The starting design was an 84-residue helical minibinder set against the papain-like cysteine protease AvrRpt2, with its first two helices making most of the contact. The structures and binding effects described here are plausible, but they were computed and not measured.

Target: MLSSNLTPSGTLQALPQCLADTLLDPQLSEVDPRSEAAPQAAARLNFSVQPQTQSNWCWAALSASVGNYYGTGSWTQCAVANAELGRNSCCSQPGPCNVYGYLDSALRTTRCYGGMREDRMQMPAIDNQLGMGRPVGLRCAWYGGGAHFLTIYGSDGGYLLVADSIYGYSTRALNSFPASYNGGGYWTHTYFTRKN

Starting design: NAEIEEMYRDFILIREIIREKLKEGDPEFLENVLNSVLMRMKYVKKKIEKSKGDEELQKILKEYLKELEELKKEVEKAMEEAQQ

The predicted pose of the binder on its target:
């Protein structure tokens, strides 16, 4: 229901694709019903997410992290911001570059864009991408407003291994994700990645 | 200020989608929405306190808070009706 409602009307397609929410209550991210008992993920990529260094740079952090995972460059968030904004000062003066951005465009910049879908994914499709060594990006639009980009870098049974450039790594049940993640939200977009 | 304005615009658009689904009376959905709205209200209230002296930001934040409070009431009403 939510994925079809967010997609057919075109309403959320007009929204900016990336907003970091730096003030989400981290207590919600501590709820992981399987974190201690879960076996090793059946598909767990050697993926590391860069911690965000500017409040709006989830698009930059994730695209740089995916680019470094695939080896398309030695990416930093400020380098991605320079490329996306047509500037050369984001590494020495990041403040004026701390703006909203789009993950699909940022992934093109780091040569990792594999497509975008205005819908969530189900576990078989996620497992297929992970089996090809491909992290999956997503946009979570919070129920209370704003949005955030996240990366799926593994799976185990009904669970996802999620990398968040603000809150770190966690294991989340697909059936309640991202509705139960932090402040709760809709999975509005999926970003496929590949080495280009 | 641009960040808050964008959050508010996202909320207004998502709110309309939420309102349509409230009619379904799904308790898990209603609880998740209520939790998210309460957490955003907490964030907005903190921003109001930390932005004293910025009249433009205060106006946006208070409008956002008002709209969050209205959705909270709608969700609570739907929760009561789902219990019948």
């Amino acid at each position: 229901m939510l994925s079809s409602n967010l997609t057919p009307s075109g309403t959320l397609q007009a929204l900016p694709q990336c907003l970091a929410d730096t003030l989400l209550d981290p207590q919600l991210s501590e709820v992981d019903p399987r974190s201690e008992a879960a076996p090793q993920a059946a598909a767990r990529l050697n993926f590391s997410v860069q911690p965000q260094t500017q409040s709006n740079w989830c698009w930059a952090a994730l695209s740089a992290s995916v680019g470094n995972y695939y080896g398309t460059g030695s990416w930093t968030q400020c380098a991605v911001a320079n490329a996306e904004l047509g500037r050369n000062s984001c590494c020495s003066q990041p403040g004026p570059c701390n703006v909203y951005g789009y993950l699909d465009s940022a992934l093109r910049t780091t040569r990792c864009y594999g497509g975008m879908r205005e819908d969530r994914m189900q576990m078989p499709a996620i497992d297929n991408q992970l089996g090809m060594g491909r992290p999956v990006g997503l946009r979570c639009a919070w129920y209370g407003g704003g949005a955030h980009f996240l990366t799926i870098y593994g799976s185990d049974g009904g669970y996802l291994l999620v990398a968040d450039s603000i809150y770190g790594y966690s294991t989340r049940a697909l059936n309640s994700f991202p509705a139960s993640y932090n402040g709760g939200g809709y999975w509005t977009h999926t970003y496929f990645t590949r080495k280009n | 200020n641009a960040e808050i304005e964008e959050m508010y615009r996202d909320f207004i658009l998502i709110r309309e989608i939420i309102r349509e689904k409230l009619k379904e009376g799904d308790p898990e959905f209603l609880e998740n929405v209520l939790n998210s709205v309460l957490m955003r209200m907490k964030y907005v209230k903190k921003k109001i306190e930390k932005s004293k002296g910025d009249e433009e930001l205060q106006k946006i934040l208070k409008e956002y808070l008002k709209e969050l409070e209205e959705l909270k009431k709608e969700v609570e009403k739907a929760m009561e009706e789902a219990q019948q």

On the binder's helix 1, E3 and E6 rested against the target's Y100, D10 formed a salt bridge with its R139, and I14 and I17 lay against its Y186. From helix 2, S36 and R40 hydrogen-bonded to the target's backbone around Y143, G144 and G145, and Y64 reached G144 from helix 3. This design was the initial reference, the running best from which each candidate was made and against which it was judged.

## Candidate 1: I17->R and M39->K

Together, I17->R on helix 1 and M39->K on helix 2 were predicted to improve binding. Arginine kept isoleucine's contact with the target's Y186 and added a backbone hydrogen bond to it. At position 39, methionine had touched the target's D25, whereas lysine lay against L23. The pose shifted, and the binder's N32 lost contact with the target's A179. Neither edit can be credited alone, and both entered the reference.

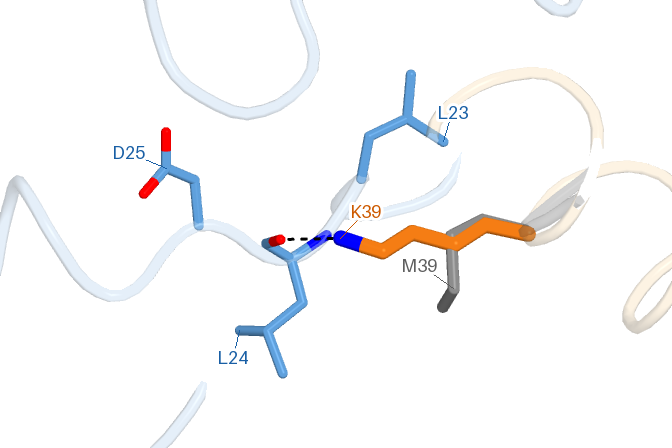
M39->K near the target's L23, L24 and D25, with the old binder laid onto the new pose, the old side chain gray, the new one orange and target residues blue. Throughout, dashed lines are the polar contacts of just the one model drawn; the discussion ignores those that don't recur across predictions.

## Candidate 2: I14->M

Predicted binding held steady with I14->M on helix 1. Methionine touched the target's A141, Y143 and Y186 just as isoleucine had, suggesting that this hydrophobic patch accepts an unbranched side chain too. The reference kept I14.

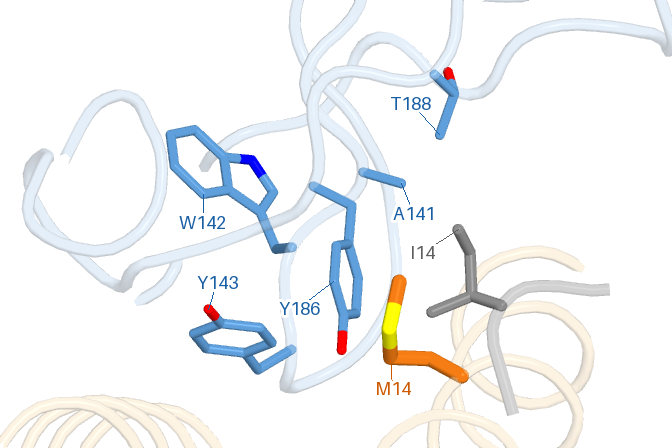
I14->M beside the target's A141, Y143 and Y186.

## Candidate 3: R40->N

R40->N, on helix 2, was predicted to impair binding. Arginine had hydrogen-bonded to the backbone of the target's G144 and G145, but the shorter asparagine held only G144. New contacts from the binder's S36 to the target's Y143 and from its L68 to G144 apparently did not compensate. Arginine's reach probably matters here, and R40 stayed.

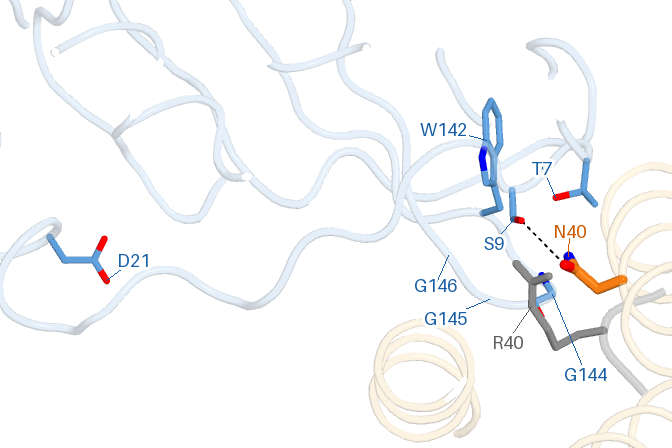
R40->N beside the target's G144, G145 and G146.

## Candidate 4: E3->L and M7->W

The helix 1 pair E3->L and M7->W impaired predicted binding. Both old residues had only grazed the target, while leucine settled against its Y100 and tryptophan against its G146. However, the pose moved and the binder's E6 came away from Y100. The added hydrophobic bulk may have unseated this end of the helix, though either edit could be responsible. Both were dropped.

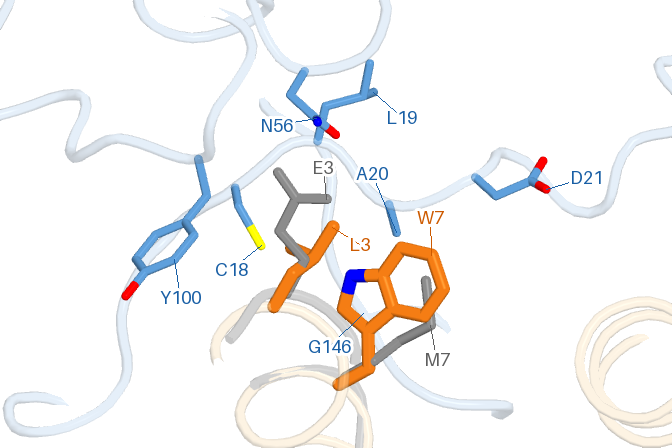
E3->L and M7->W near the target's Y100 and G146, with the old binder laid onto the new pose.

## Candidate 5: N32->E

With N32->E on helix 2, predicted binding was essentially unchanged. In the reference, asparagine hydrogen-bonded to the backbone of the target's A179. Glutamate, which lacks the amide donor, merely brushed that area. The pose shifted and brought the binder's M7 against the target's G146, perhaps offsetting the loss. N32 was retained.

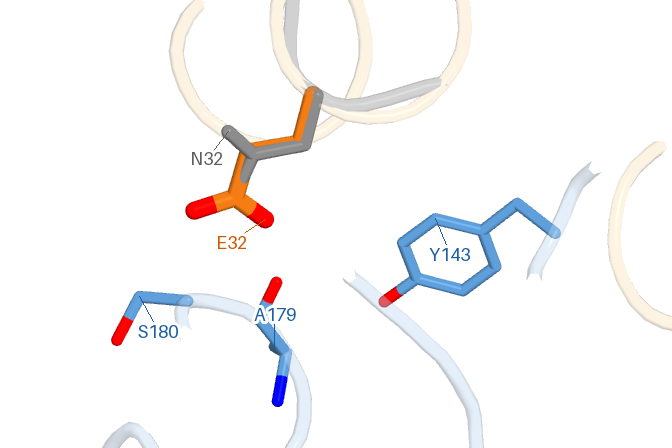
N32->E near the target's Y143, A179 and S180, with the old binder laid onto the new pose.

## Candidate 6: R17->D

Reversing a charge on helix 1 with R17->D left predicted binding about the same. Aspartate still touched the target's Y186, without the backbone hydrogen bond, and a shift in pose again put the binder's M7 against the target's G146. A positive charge seems unnecessary here, although the reference kept R17.

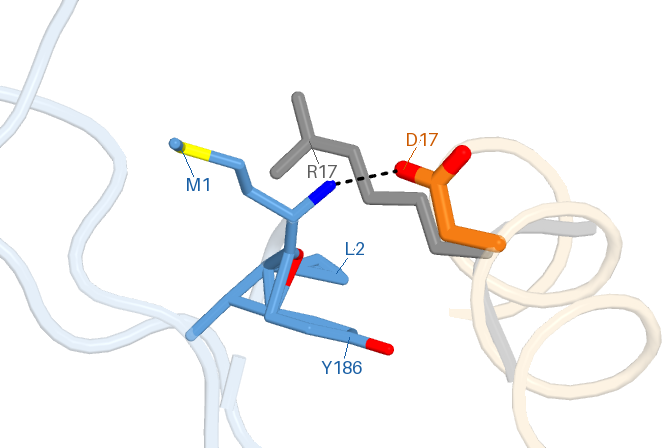
R17->D beside the target's Y186, with the old binder laid onto the new pose.

## Candidate 7: F11->H

The edit F11->H on helix 1 was expected to impair binding. Like phenylalanine, histidine lay against the target's G144, and in a shifted pose it also hydrogen-bonded to the backbone of Y143. A larger, nonpolar ring may cover the glycine better, and burying a polar ring can cost more than a hydrogen bond repays. F11 remained.

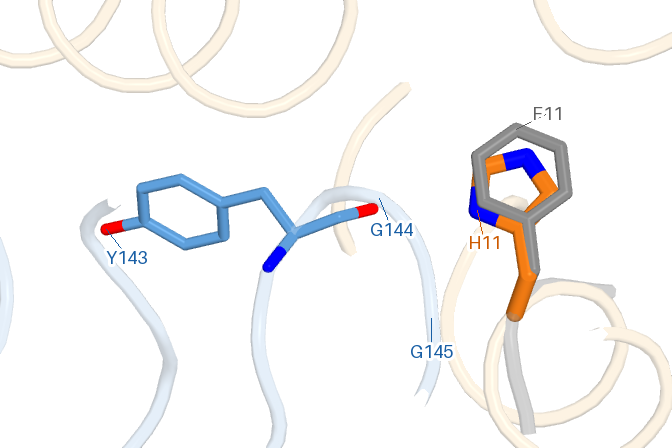
F11->H beside the target's Y143, G144 and G145, with the old binder laid onto the new pose.

## Candidate 8: K39->R

K39->R on helix 2 made no real difference to predicted binding. Lysine had rested on the target's L23, while arginine only skimmed T22, N182 and G183. The L23 contact therefore seems to have been worth little. The edit was not adopted.

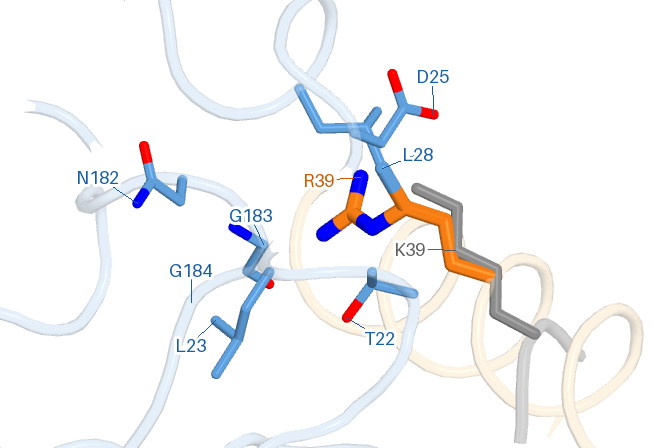
K39->R among the target's T22, L23, N182 and G183.

## Candidate 9: K21->D

The helix 1 edit K21->D was predicted to improve binding. Lysine had hardly reached the target's Y186, but aspartate hydrogen-bonded to it as the pose adjusted. A carboxylate is a good acceptor for a tyrosine hydroxyl, which plausibly explains the gain. This candidate became the reference.

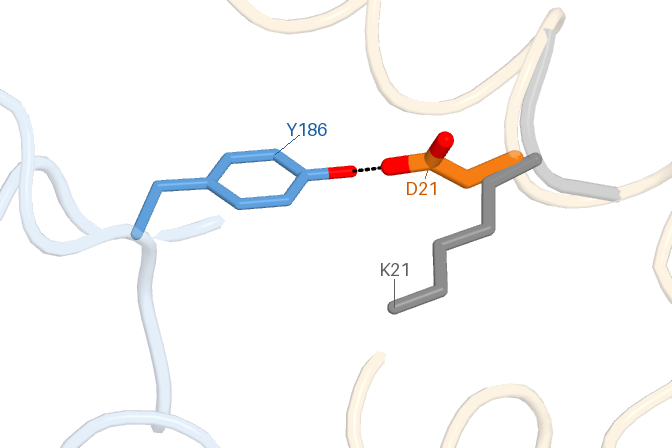
K21->D beside the target's Y186, with the old binder laid onto the new pose.

## Candidate 10: R17->K

Predicted binding stayed level after R17->K. The pose shifted, but lysine leaned on the target's Y186 as arginine had. Taken with the aspartate result, this suggests a tolerant position on helix 1. R17 was kept.

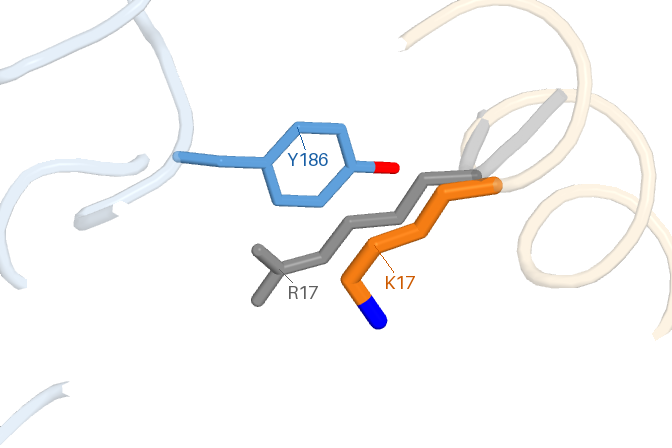
R17->K beside the target's Y186, with the old binder laid onto the new pose.

## Candidate 11: I18->V

Trimming helix 1 with I18->V had little effect on predicted binding. Isoleucine had touched the target's Y143 and Y186. The smaller valine kept only Y186 but made a backbone hydrogen bond to it, while the binder's E3 lost its backbone hydrogen bond to the target's Y100. These changes may have balanced out, and I18 stayed.

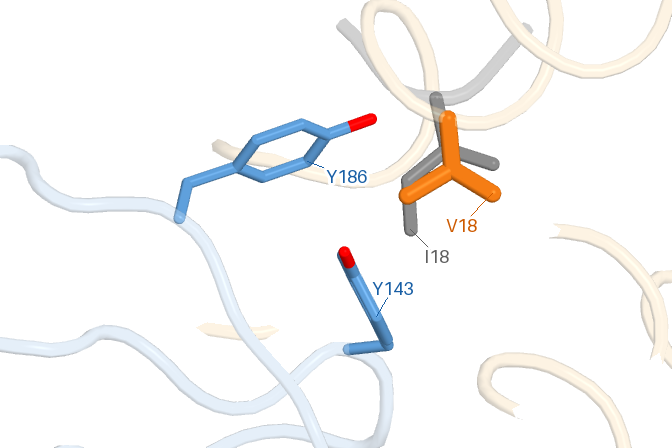
I18->V beside the target's Y143 and Y186.

## Candidate 12: K39->R

Made on the reference that now carried D21, K39->R was again neutral for predicted binding. Here lysine only brushed the target's L24, D25 and N182, whereas arginine hydrogen-bonded to the backbone of N182 in a shifted pose. The contacts do not explain why that bond brought no gain. K39 remained.

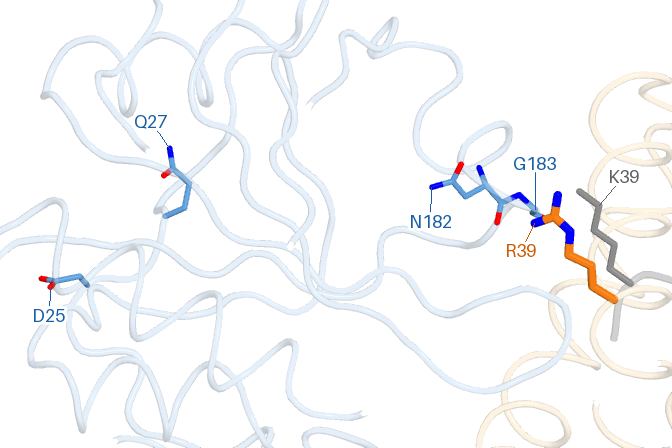
K39->R near the target's D25, N182 and G183.

## Candidate 13: E63->Q

Removing a charge from helix 3 with E63->Q left predicted binding much as it was. Neither side chain made lasting contact with the target, which fits the result. The edit was set aside.

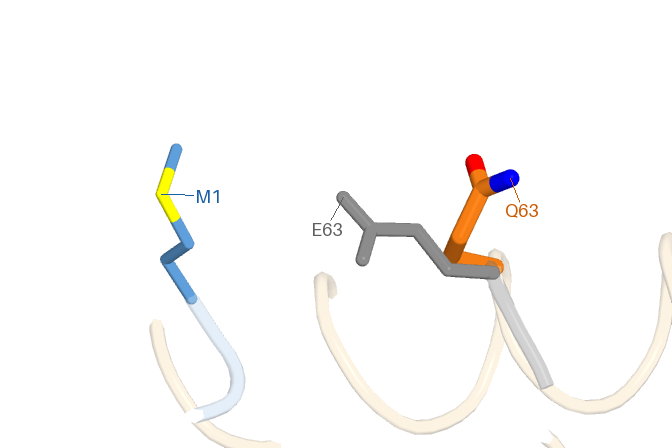
E63->Q shown with the target's M1.

## Candidate 14: I12->S

No appreciable change in binding was predicted for I12->S. Although this position is on helix 1, neither isoleucine nor serine engaged the target consistently, so its size and polarity probably mattered little to the interface. The reference kept I12.

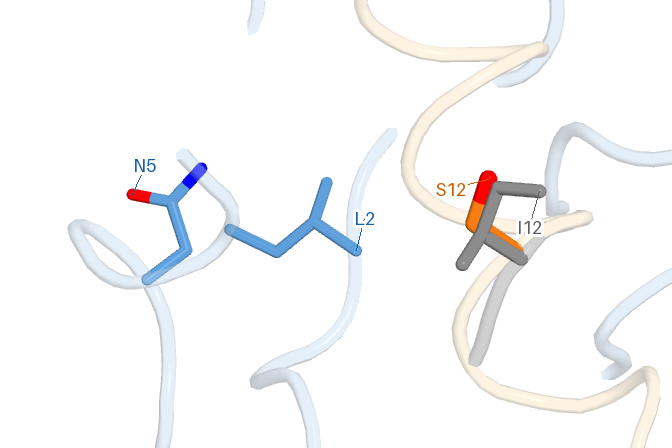
I12->S shown with the target's L2 and N5.

## Candidate 15: I14->L

I14->L gave about the same predicted binding as the reference. Leucine kept isoleucine's contacts with the target's A141 and Y186 but lost Y143. As with methionine, hydrophobic bulk seemed to count for more than exact shape at this helix 1 position. I14 was retained.

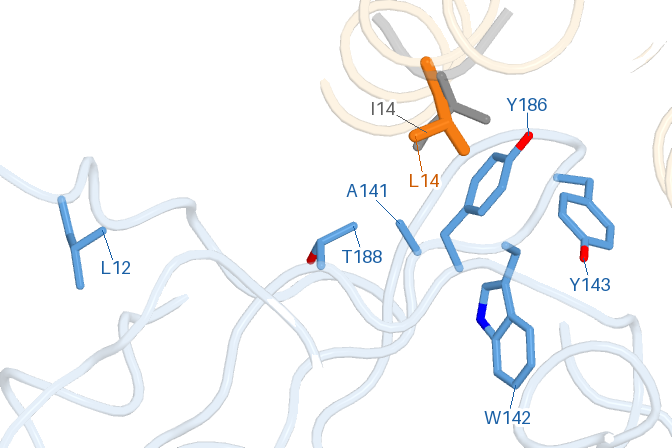
I14->L beside the target's A141, Y143 and Y186.

## Candidate 16: S36->Q

Lengthening a helix 2 side chain with S36->Q was predicted to improve binding. Serine had touched the target's Y143 and hydrogen-bonded to the backbone of G144 and G183. Glutamine kept these contacts, added backbone bonds to Y143 and G184, and reached W142. The pose shifted, bringing the binder's N32 against the target's Y143 and G183. A longer side chain whose amide both donates and accepts hydrogen bonds probably bridges these glycine-rich loops better. The edit was carried forward.

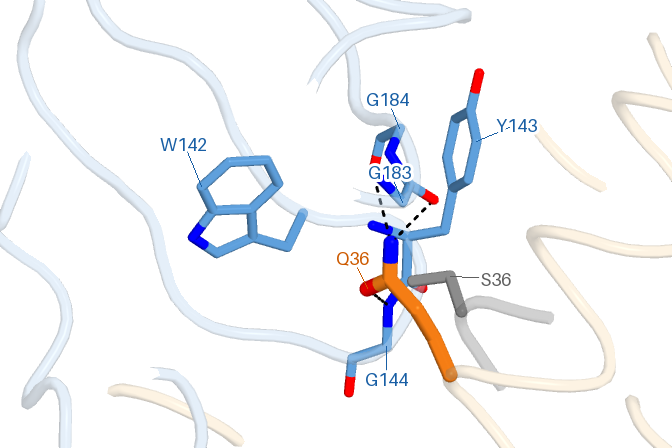
S36->Q among the target's W142, Y143, G144, G183 and G184.

## The resulting design

Candidate 16 was the best overall, carrying I17->R, K21->D, S36->Q and M39->K. Its interface was modelled with confidence, and its predicted binding was far better than that of the starting design.

Final design: NAEIEEMYRDFILIRERIREDLKEGDPEFLENVLNQVLKRMKYVKKKIEKSKGDEELQKILKEYLKELEELKKEVEKAMEEAQQ

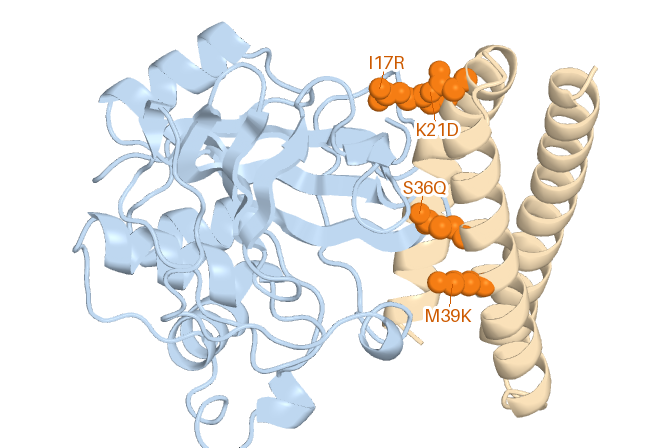
The final complex, with the target pale blue, the binder pale orange and the side chains that differ from the start as orange spheres.

## What this target wants

The predictions favor polar side chains long enough to reach the target's exposed backbone: glutamine at binder position 36 to bridge the Y143–G144 and G183–G184 loops, and arginine at 40 for G144 and G145. They also favor a nonpolar ring at 11 over the target's G144, a medium-sized hydrophobic residue at 14 against its Y186, and aspartate at 21 to hydrogen-bond with that tyrosine. The binder's D10 salt bridge to R139 and Y64 bond to G144 appeared in both the starting and final designs, but were never tested.

Binder positions 12, 17, 18, 32, 39 and 63 tolerated the single edits tried. The predictions argue against shortening R40 to asparagine, replacing F11 with histidine, or combining leucine at 3 with tryptophan at 7.